The target is a DNA-3-methyladenine glycosylase 2 family protein from Promicromonospora.

Target sequence, possibly a single domain: MSDAPAVTPTPTWGEVFPWFREVMAEDDAWYVGQVDSKTDIGIARLADAAVTRLKSLPVGRLFPAVRRVERLDELTWPKHRLLNALHRGGCFTGDDLSYMVIAEMLSWESVGPVIVKQILEVVALEEIRASTTR

Starting nanobody binder, numbered sequentially along its chain: EVQLVESGGGLVQPGGSLRLSCTTSTSLSSIVSMGWYRQAPGKQRELVASITRRGRTFYADSMKGRFTISRDNARNTVFLEMNNLTTEDTAVYYCNAIAPKDRYELDDYWGQGTQVTVSS

A model of the two together, with the target as the first chain:
Amino acid sequence: MSDAPAVTPTPTWGEVFPWFREVMAEDDAWYVGQVDSKTDIGIARLADAAVTRLKSLPVGRLFPAVRRVERLDELTWPKHRLLNALHRGGCFTGDDLSYMVIAEMLSWESVGPVIVKQILEVVALEEIRASTTR
Amino acid sequence: EVQLVESGGGLVQPGGSLRLSCTTSTSLSSIVSMGWYRQAPGKQRELVASITRRGRTFYADSMKGRFTISRDNARNTVFLEMNNLTTEDTAVYYCNAIAPKDRYELDDYWGQGTQVTVSS
């Protein structure tokens, strides 16, 4: 049985981010929704959960697609200071960022939860893009 | 493929101490982070402590001040020093490594576990 070729099924938040279901199980509205619905809110919730509840994990454990990114300046950064913070922290490639433990980024000078969450929102958008393009 | 071997578990009286060891089959420099988790019967596996490639450590709140995680790169070994043990620390302790699975993904690797029993 095959789907119509004009529409590719949009994955759910739980399909793209399996860890989201385990962390946000009480909030079922998000993990069963599709990633193209309320995307800004969804990536903000993912980034907040990562920083507050999962900061002992490396970025690449939560957002595996970032490791495929050869250079971080290839991503779309809404603010120059986000990429600058990454460069000052020694992250130039997707490998560098994927290996960075979230709490280590929080220890960087002039880098707090807001900056880290904004970085992770960009990375979450890349995960969504990778999941929808095959 | 990362293989992990734990040792150092056993039976200890309350107030006692143990040191767990976890030896890896690969260099610690190729592992993103190492950690210790524990699981008591009927409970979910929980983080005890972890240590990154750069030496930064993290502890669960209840372990702070009693447990110390450390690493010896020359011996590919991570240690967990546990002091002032109570019966609430009784669990199977698992060594964990987060390391590359392939070009694109990181994965968790786990040891077989070592039993720690705190009983008078």

All structures and binding outcomes here are computational predictions, not measurements.

## Design 1: R54H and P100F

The binder's Arg54, in CDR2, only grazes target Gly89, Met100 and Glu104, while its Pro100, in CDR3, rests against target Arg67. With both replaced, the design scores below the starting sequence, which remains the parent, the best design so far and the base for the next edits. No reliable pose emerges, but losing proline's rigidity may unsettle CDR3.

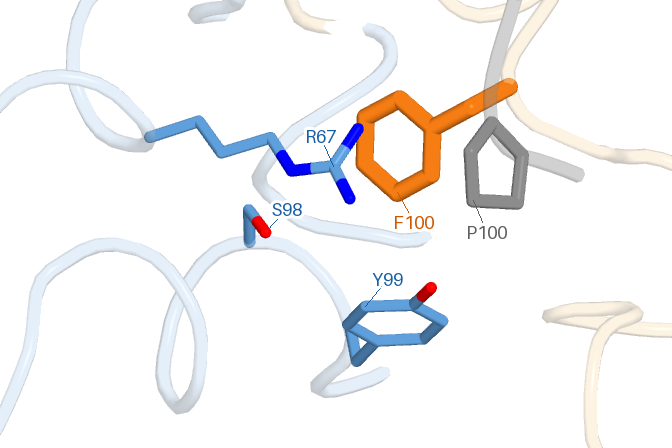
P100F, with the old side chain gray, the new one orange, and target Arg67, Ser98 and Tyr99 blue. Each close-up shows one of several predicted models, with close polar atoms joined by dashes; the text counts only contacts that most of the models share.

## Design 2: I98V and Y104E

In the binder's CDR3, Ile98 touches target Pro58 and Tyr104 lies against target Arg68. Together the edits are predicted to weaken binding and are dropped. Glutamate could in principle pair with Arg68, but the model is too uncertain to show this. Valine, a carbon smaller than isoleucine, may cover Pro58 less well.

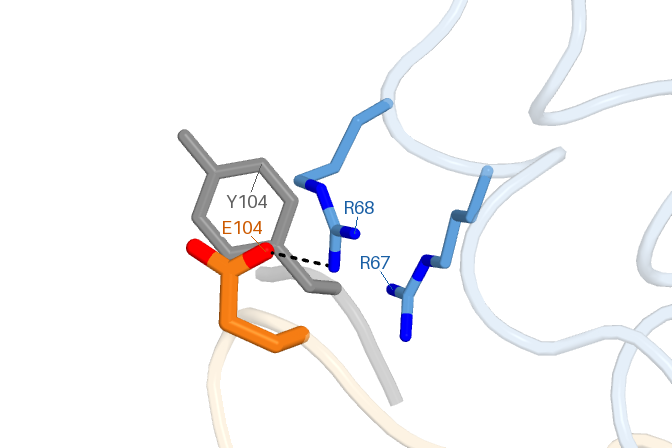
Y104E beside target Arg67 and Arg68.

## Design 3: V32F

Val32, in the binder's CDR1, sits against target Pro58 and Tyr99. Phenylalanine here scores below the parent, so valine stays. The new contacts are unclear, but both side chains are hydrophobic, so size is the likely problem: a phenyl ring may not fit where valine does.

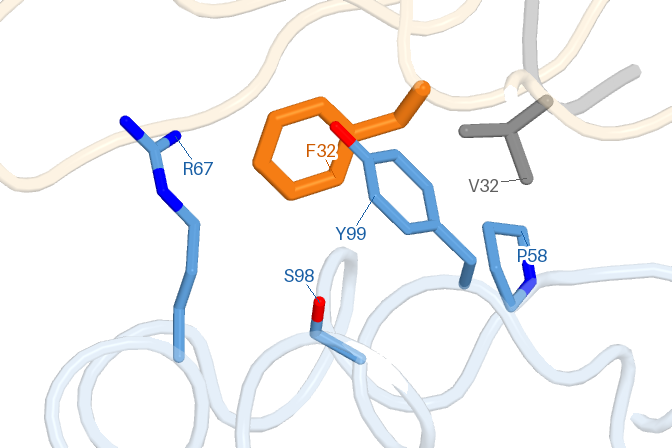
V32F with target Pro58, Arg67, Ser98 and Tyr99.

## Design 4: T52D and Y104V

The binder's Thr52, in CDR2, touches target Val101 and hydrogen-bonds to target Glu104, while its Tyr104 meets target Arg68. This design is predicted to bind more weakly and is set aside. It has no dependable pose. Aspartate would replace a hydrogen-bond donor with a negative charge beside Glu104, a plausible cost, though valine may contribute too.

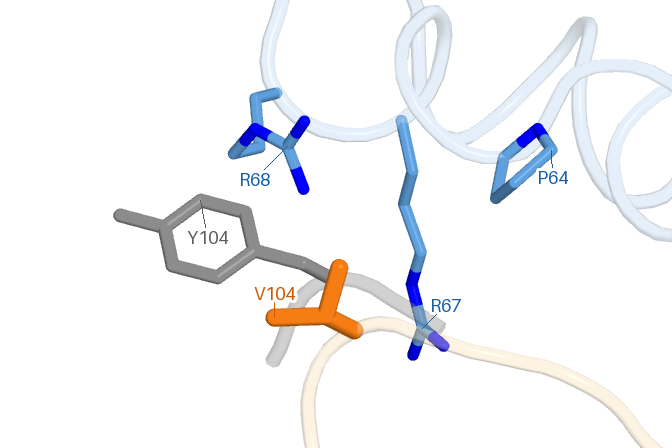
Y104V near target Pro64, Arg67 and Arg68.

## Design 5: I98V and D108E

These edits trim binder Ile98, which contacts target Pro58, and lengthen CDR3's Asp108, which forms a salt bridge with target Arg61. The pair scores below the parent and is not kept. Hydrophobicity and charge are preserved, so side-chain reach may matter at either site, although the uncertain structure cannot confirm it.

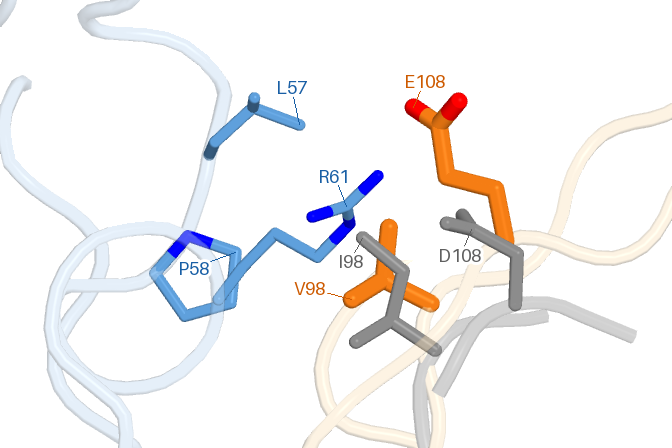
I98V and D108E with target Leu57, Pro58 and Arg61.

## Design 6: L106I

Leu106, in the binder's CDR3, nestles against target Pro58, Gly60 and Tyr99. Its isomer isoleucine is predicted to weaken binding, so leucine remains. The variant cannot be placed reliably, but branching closer to the backbone probably suits this patch less well.

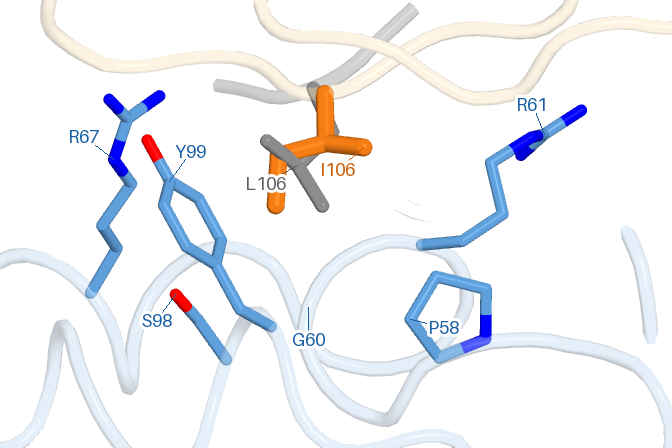
L106I among target Pro58, Gly60, Arg61 and Tyr99.

## Design 7: R56L and I98Y

The binder's Arg56, in CDR2, lies against target Glu104, and its Ile98 against target Pro58. The edited design scores below the parent and is discarded. Tyrosine may crowd Pro58, but without a trustworthy pose or separate edits, the cause stays open.

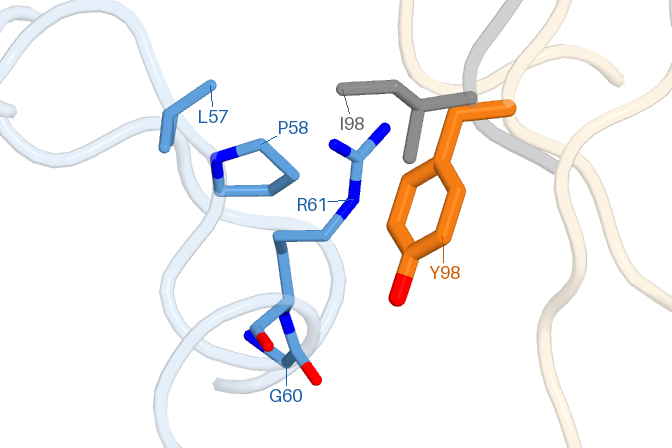
I98Y beside target Leu57, Pro58, Gly60 and Arg61.

## Design 8: Y104Q

Binder Tyr104, which leans on target Arg68, trades its ring for a flexible amide. Predicted binding is about unchanged, and the parent stands. Gln104 also lies against Arg68, suggesting that this contact does not require an aromatic ring.

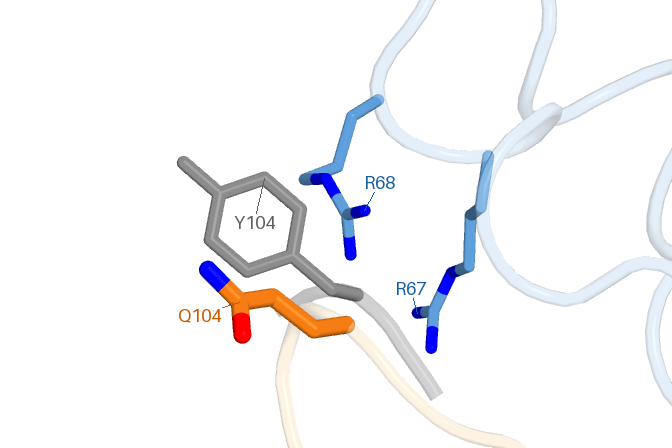
Y104Q with target Arg67 and Arg68.

## Design 9: V32L and P100N

In the binder, Val32 contacts target Pro58 and Tyr99, and Pro100 contacts target Arg67. Changing both is predicted to weaken binding, and neither edit is kept. The contacts are uncertain. Leucine may be too large, as phenylalanine seems to be, or asparagine may loosen CDR3.

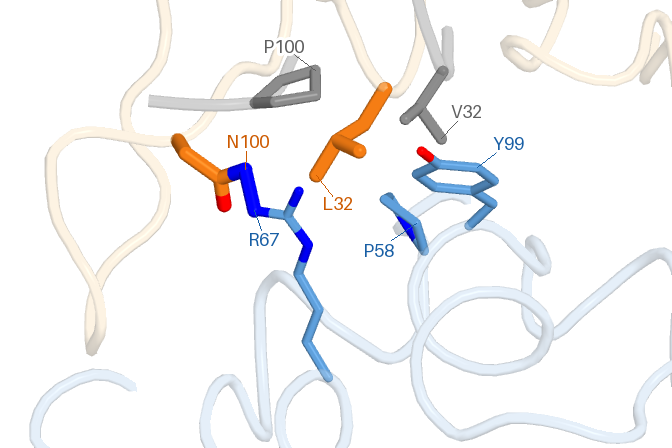
V32L and P100N near target Pro58, Arg67 and Tyr99.

## Design 10: L106D and D108S

Binder Leu106 covers target Pro58, Gly60 and Tyr99, while binder Asp108 pairs with target Arg61. The double edit scores below the parent and is dropped. No convincing pose results, but both changes could be costly: aspartate brings charge to a largely nonpolar patch, and serine cannot form a salt bridge.

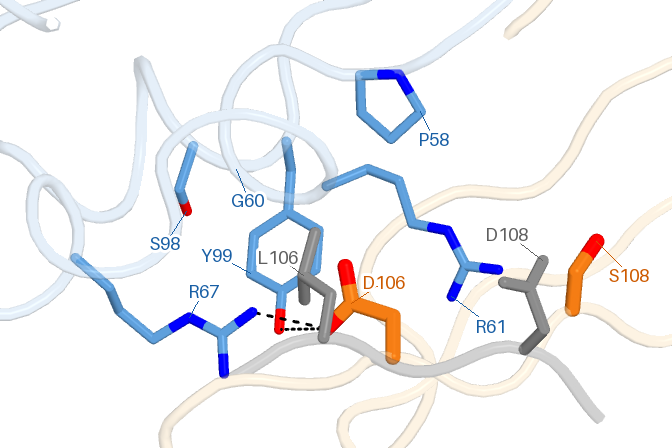
L106D and D108S with target Pro58, Gly60, Arg61 and Tyr99.

## Design 11: Y104M

Flexible, nonpolar methionine replaces binder Tyr104, the neighbour of target Arg68. The design scores about level with the parent, which is retained. This again suggests a tolerant position, though less firmly, because the variant's placement is doubtful.

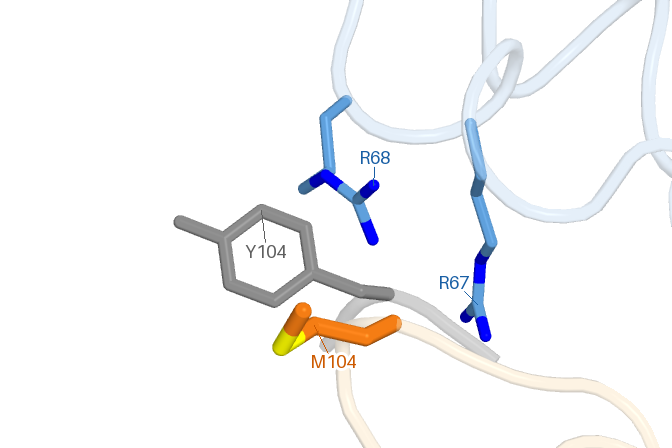
Y104M beside target Arg67 and Arg68.

## Design 12: I98P

Binder Ile98, in contact with target Pro58, becomes proline. The variant is predicted to bind more weakly, so isoleucine stays. Its pose is unresolved, but proline reaches less far and lacks a backbone NH, so it may lose packing or distort the base of CDR3.

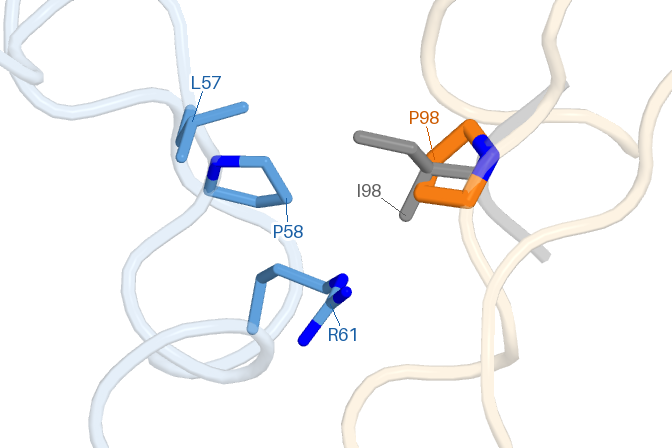
I98P laid onto the parent's pose, with target Leu57, Pro58 and Arg61.

## Design 13: P100Q

Here binder Pro100, which rests on target Arg67, changes alone. Glutamine scores below the parent and is not adopted. There is no reliable structure to inspect, but a role for proline in shaping the loop would fit this result and the paired edits to phenylalanine and asparagine.

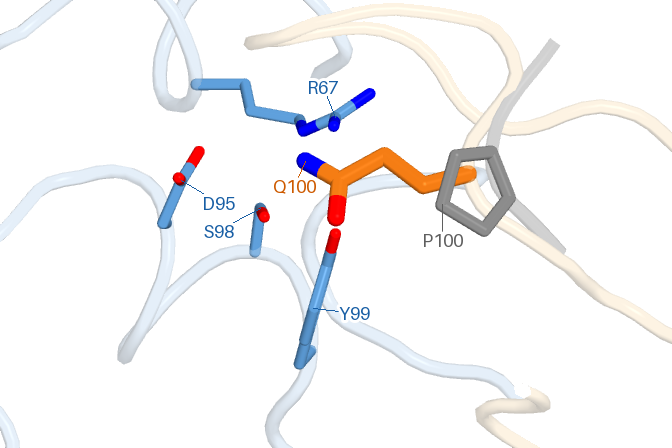
P100Q laid onto the parent's pose, with target Arg67, Asp95, Ser98 and Tyr99.

## Design 14: Y104I and E105Y

In the binder's CDR3, Tyr104 touches target Arg68, and Glu105 makes a backbone hydrogen bond to target Arg67. This design is predicted to bind more tightly and becomes the parent. Ile104 keeps the Arg68 contact, while Tyr105 lies against target Pro64 and no longer shows the hydrogen bond. Aromatic rings pack well against proline, which may explain the gain, but neither edit is tested alone.

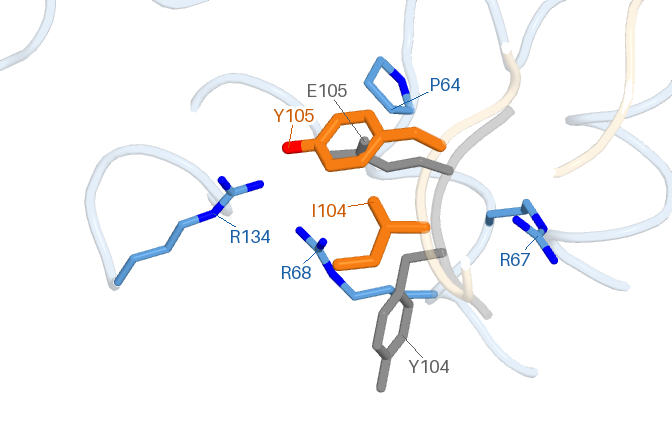
Y104I and E105Y with target Pro64, Arg67, Arg68 and Arg134.

## Design 15: R56E

This edit reverses the charge of binder Arg56, next to target Glu104. The design scores above the parent and takes its place. Glu56 still touches Glu104, bringing like charges close together. That would normally be unfavorable, so the contacts do not explain the gain.

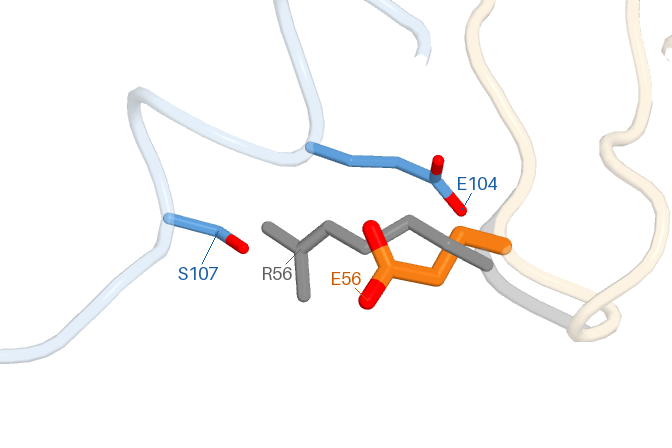
R56E beside target Glu104 and Ser107.

## Design 16: R54K and L106I

Binder Arg54 brushes target Gly89, Met100 and Glu104, and in this parent binder Leu106 contacts target Pro58, Gly60, Arg61 and Tyr99. The pair scores far below the parent and is rejected.

Lys54 only skims Glu104. Ile106 keeps Tyr99 but leaves Pro58, Gly60 and Arg61 for target Arg67 and Ser98. Binder Phe58 gains contact with target Val101, and binder Tyr105 a backbone hydrogen bond to Arg67, yet these do not compensate. Since L106I also scores lower alone, its shifted packing is a likely cause, though R54K may add to the loss.

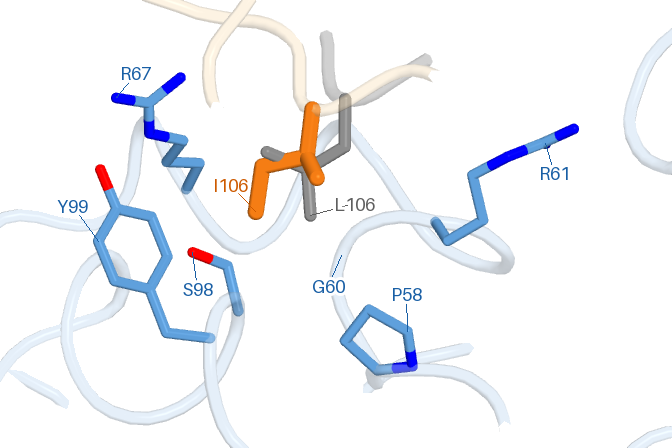
L106I with target Pro58, Gly60, Arg61, Arg67, Ser98 and Tyr99.

## Design 17: E56F and I104Q

Binder Glu56 sits against the like-charged target Glu104, and binder Ile104 against target Arg68. Together the edits are predicted to strengthen binding greatly, and both are carried forward.

Phe56 lies across target Ala103 and Glu104, while Gln104 reaches target Pro64 and Ala65 as well as Arg68. Elsewhere, binder Ile98 gains contact with target Arg61, and binder Thr52 stops packing against Glu104. Relief of charge repulsion and broader packing could both help. Glutamine makes little difference in design 8, but its neighbour at 105 has since changed, so neither edit can take sole credit.

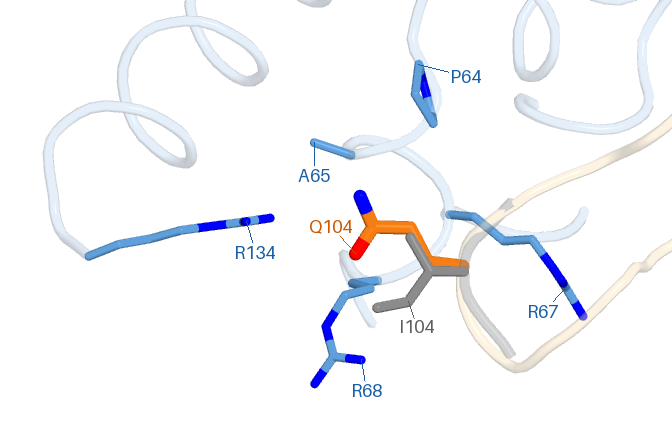
I104Q among target Pro64, Ala65, Arg67, Arg68 and Arg134.

## Design 18: R103H

In this parent, Arg103 of the binder's CDR3 makes only glancing contact with target Arg67 and Arg68. Histidine scores about the same, so the parent is kept. His103 is just as peripheral, which probably explains why the swap matters little.

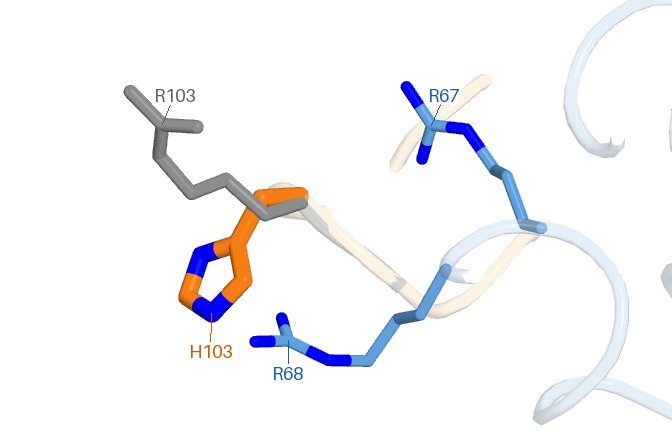
R103H near target Arg67 and Arg68.

## What this target wants from a binder

The best overall is design 17, which carries R56F, Y104Q and E105Y relative to the start. It scores far above the starting design, and its interface is predicted with confidence.

Final sequence: EVQLVESGGGLVQPGGSLRLSCTTSTSLSSIVSMGWYRQAPGKQRELVASITRRGFTFYADSMKGRFTISRDNARNTVFLEMNNLTTEDTAVYYCNAIAPKDRQYLDDYWGQGTQVTVSS

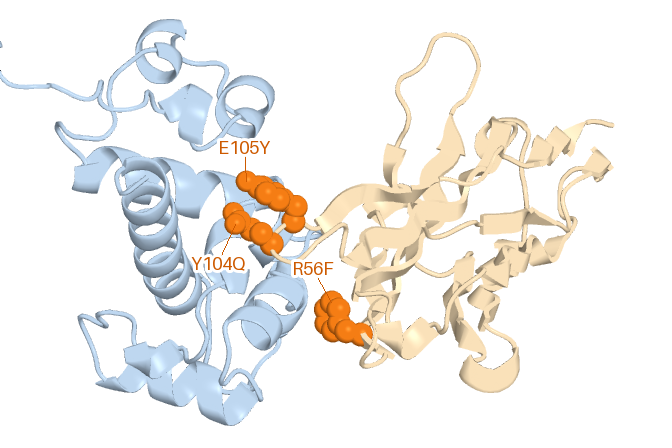
The whole final complex, with the target pale blue, the binder pale orange and the side chains changed from the start as orange spheres.

The predictions favor closely fitted aliphatic side chains around target Pro58 and Tyr99, supplied by binder Val32, Ile98 and Leu106. Nearby, they favor keeping binder Pro100 against target Arg67 and Tyr99, and binder Asp108 in its salt bridge with target Arg61. The final model also places binder Arg53 on Tyr99 and binder Phe58 on target Lys55, Ser56 and Ala103, with a backbone hydrogen bond from binder Asp102 to Arg67, though no edit tests these positions. Binder Thr52 touches target Val101, and binder Arg54 hydrogen-bonds to the backbone of target Gly89.

Predicted gains come with an aromatic ring at binder position 56, over target Ala103 and Glu104, and another at 105, against target Pro64, although each arrives in a paired edit. Binder position 104 accepts several uncharged side chains against target Arg68, with glutamine in the best combination, and position 103 tolerates histidine.

On the binder, the predictions argue against a bulky ring at 32, proline at 98, replacing Pro100, and even the modest switch to isoleucine at 106. Less certainly, because the evidence comes from paired edits, they disfavor resizing Ile98, placing aspartate at 52 or 106, and altering Asp108.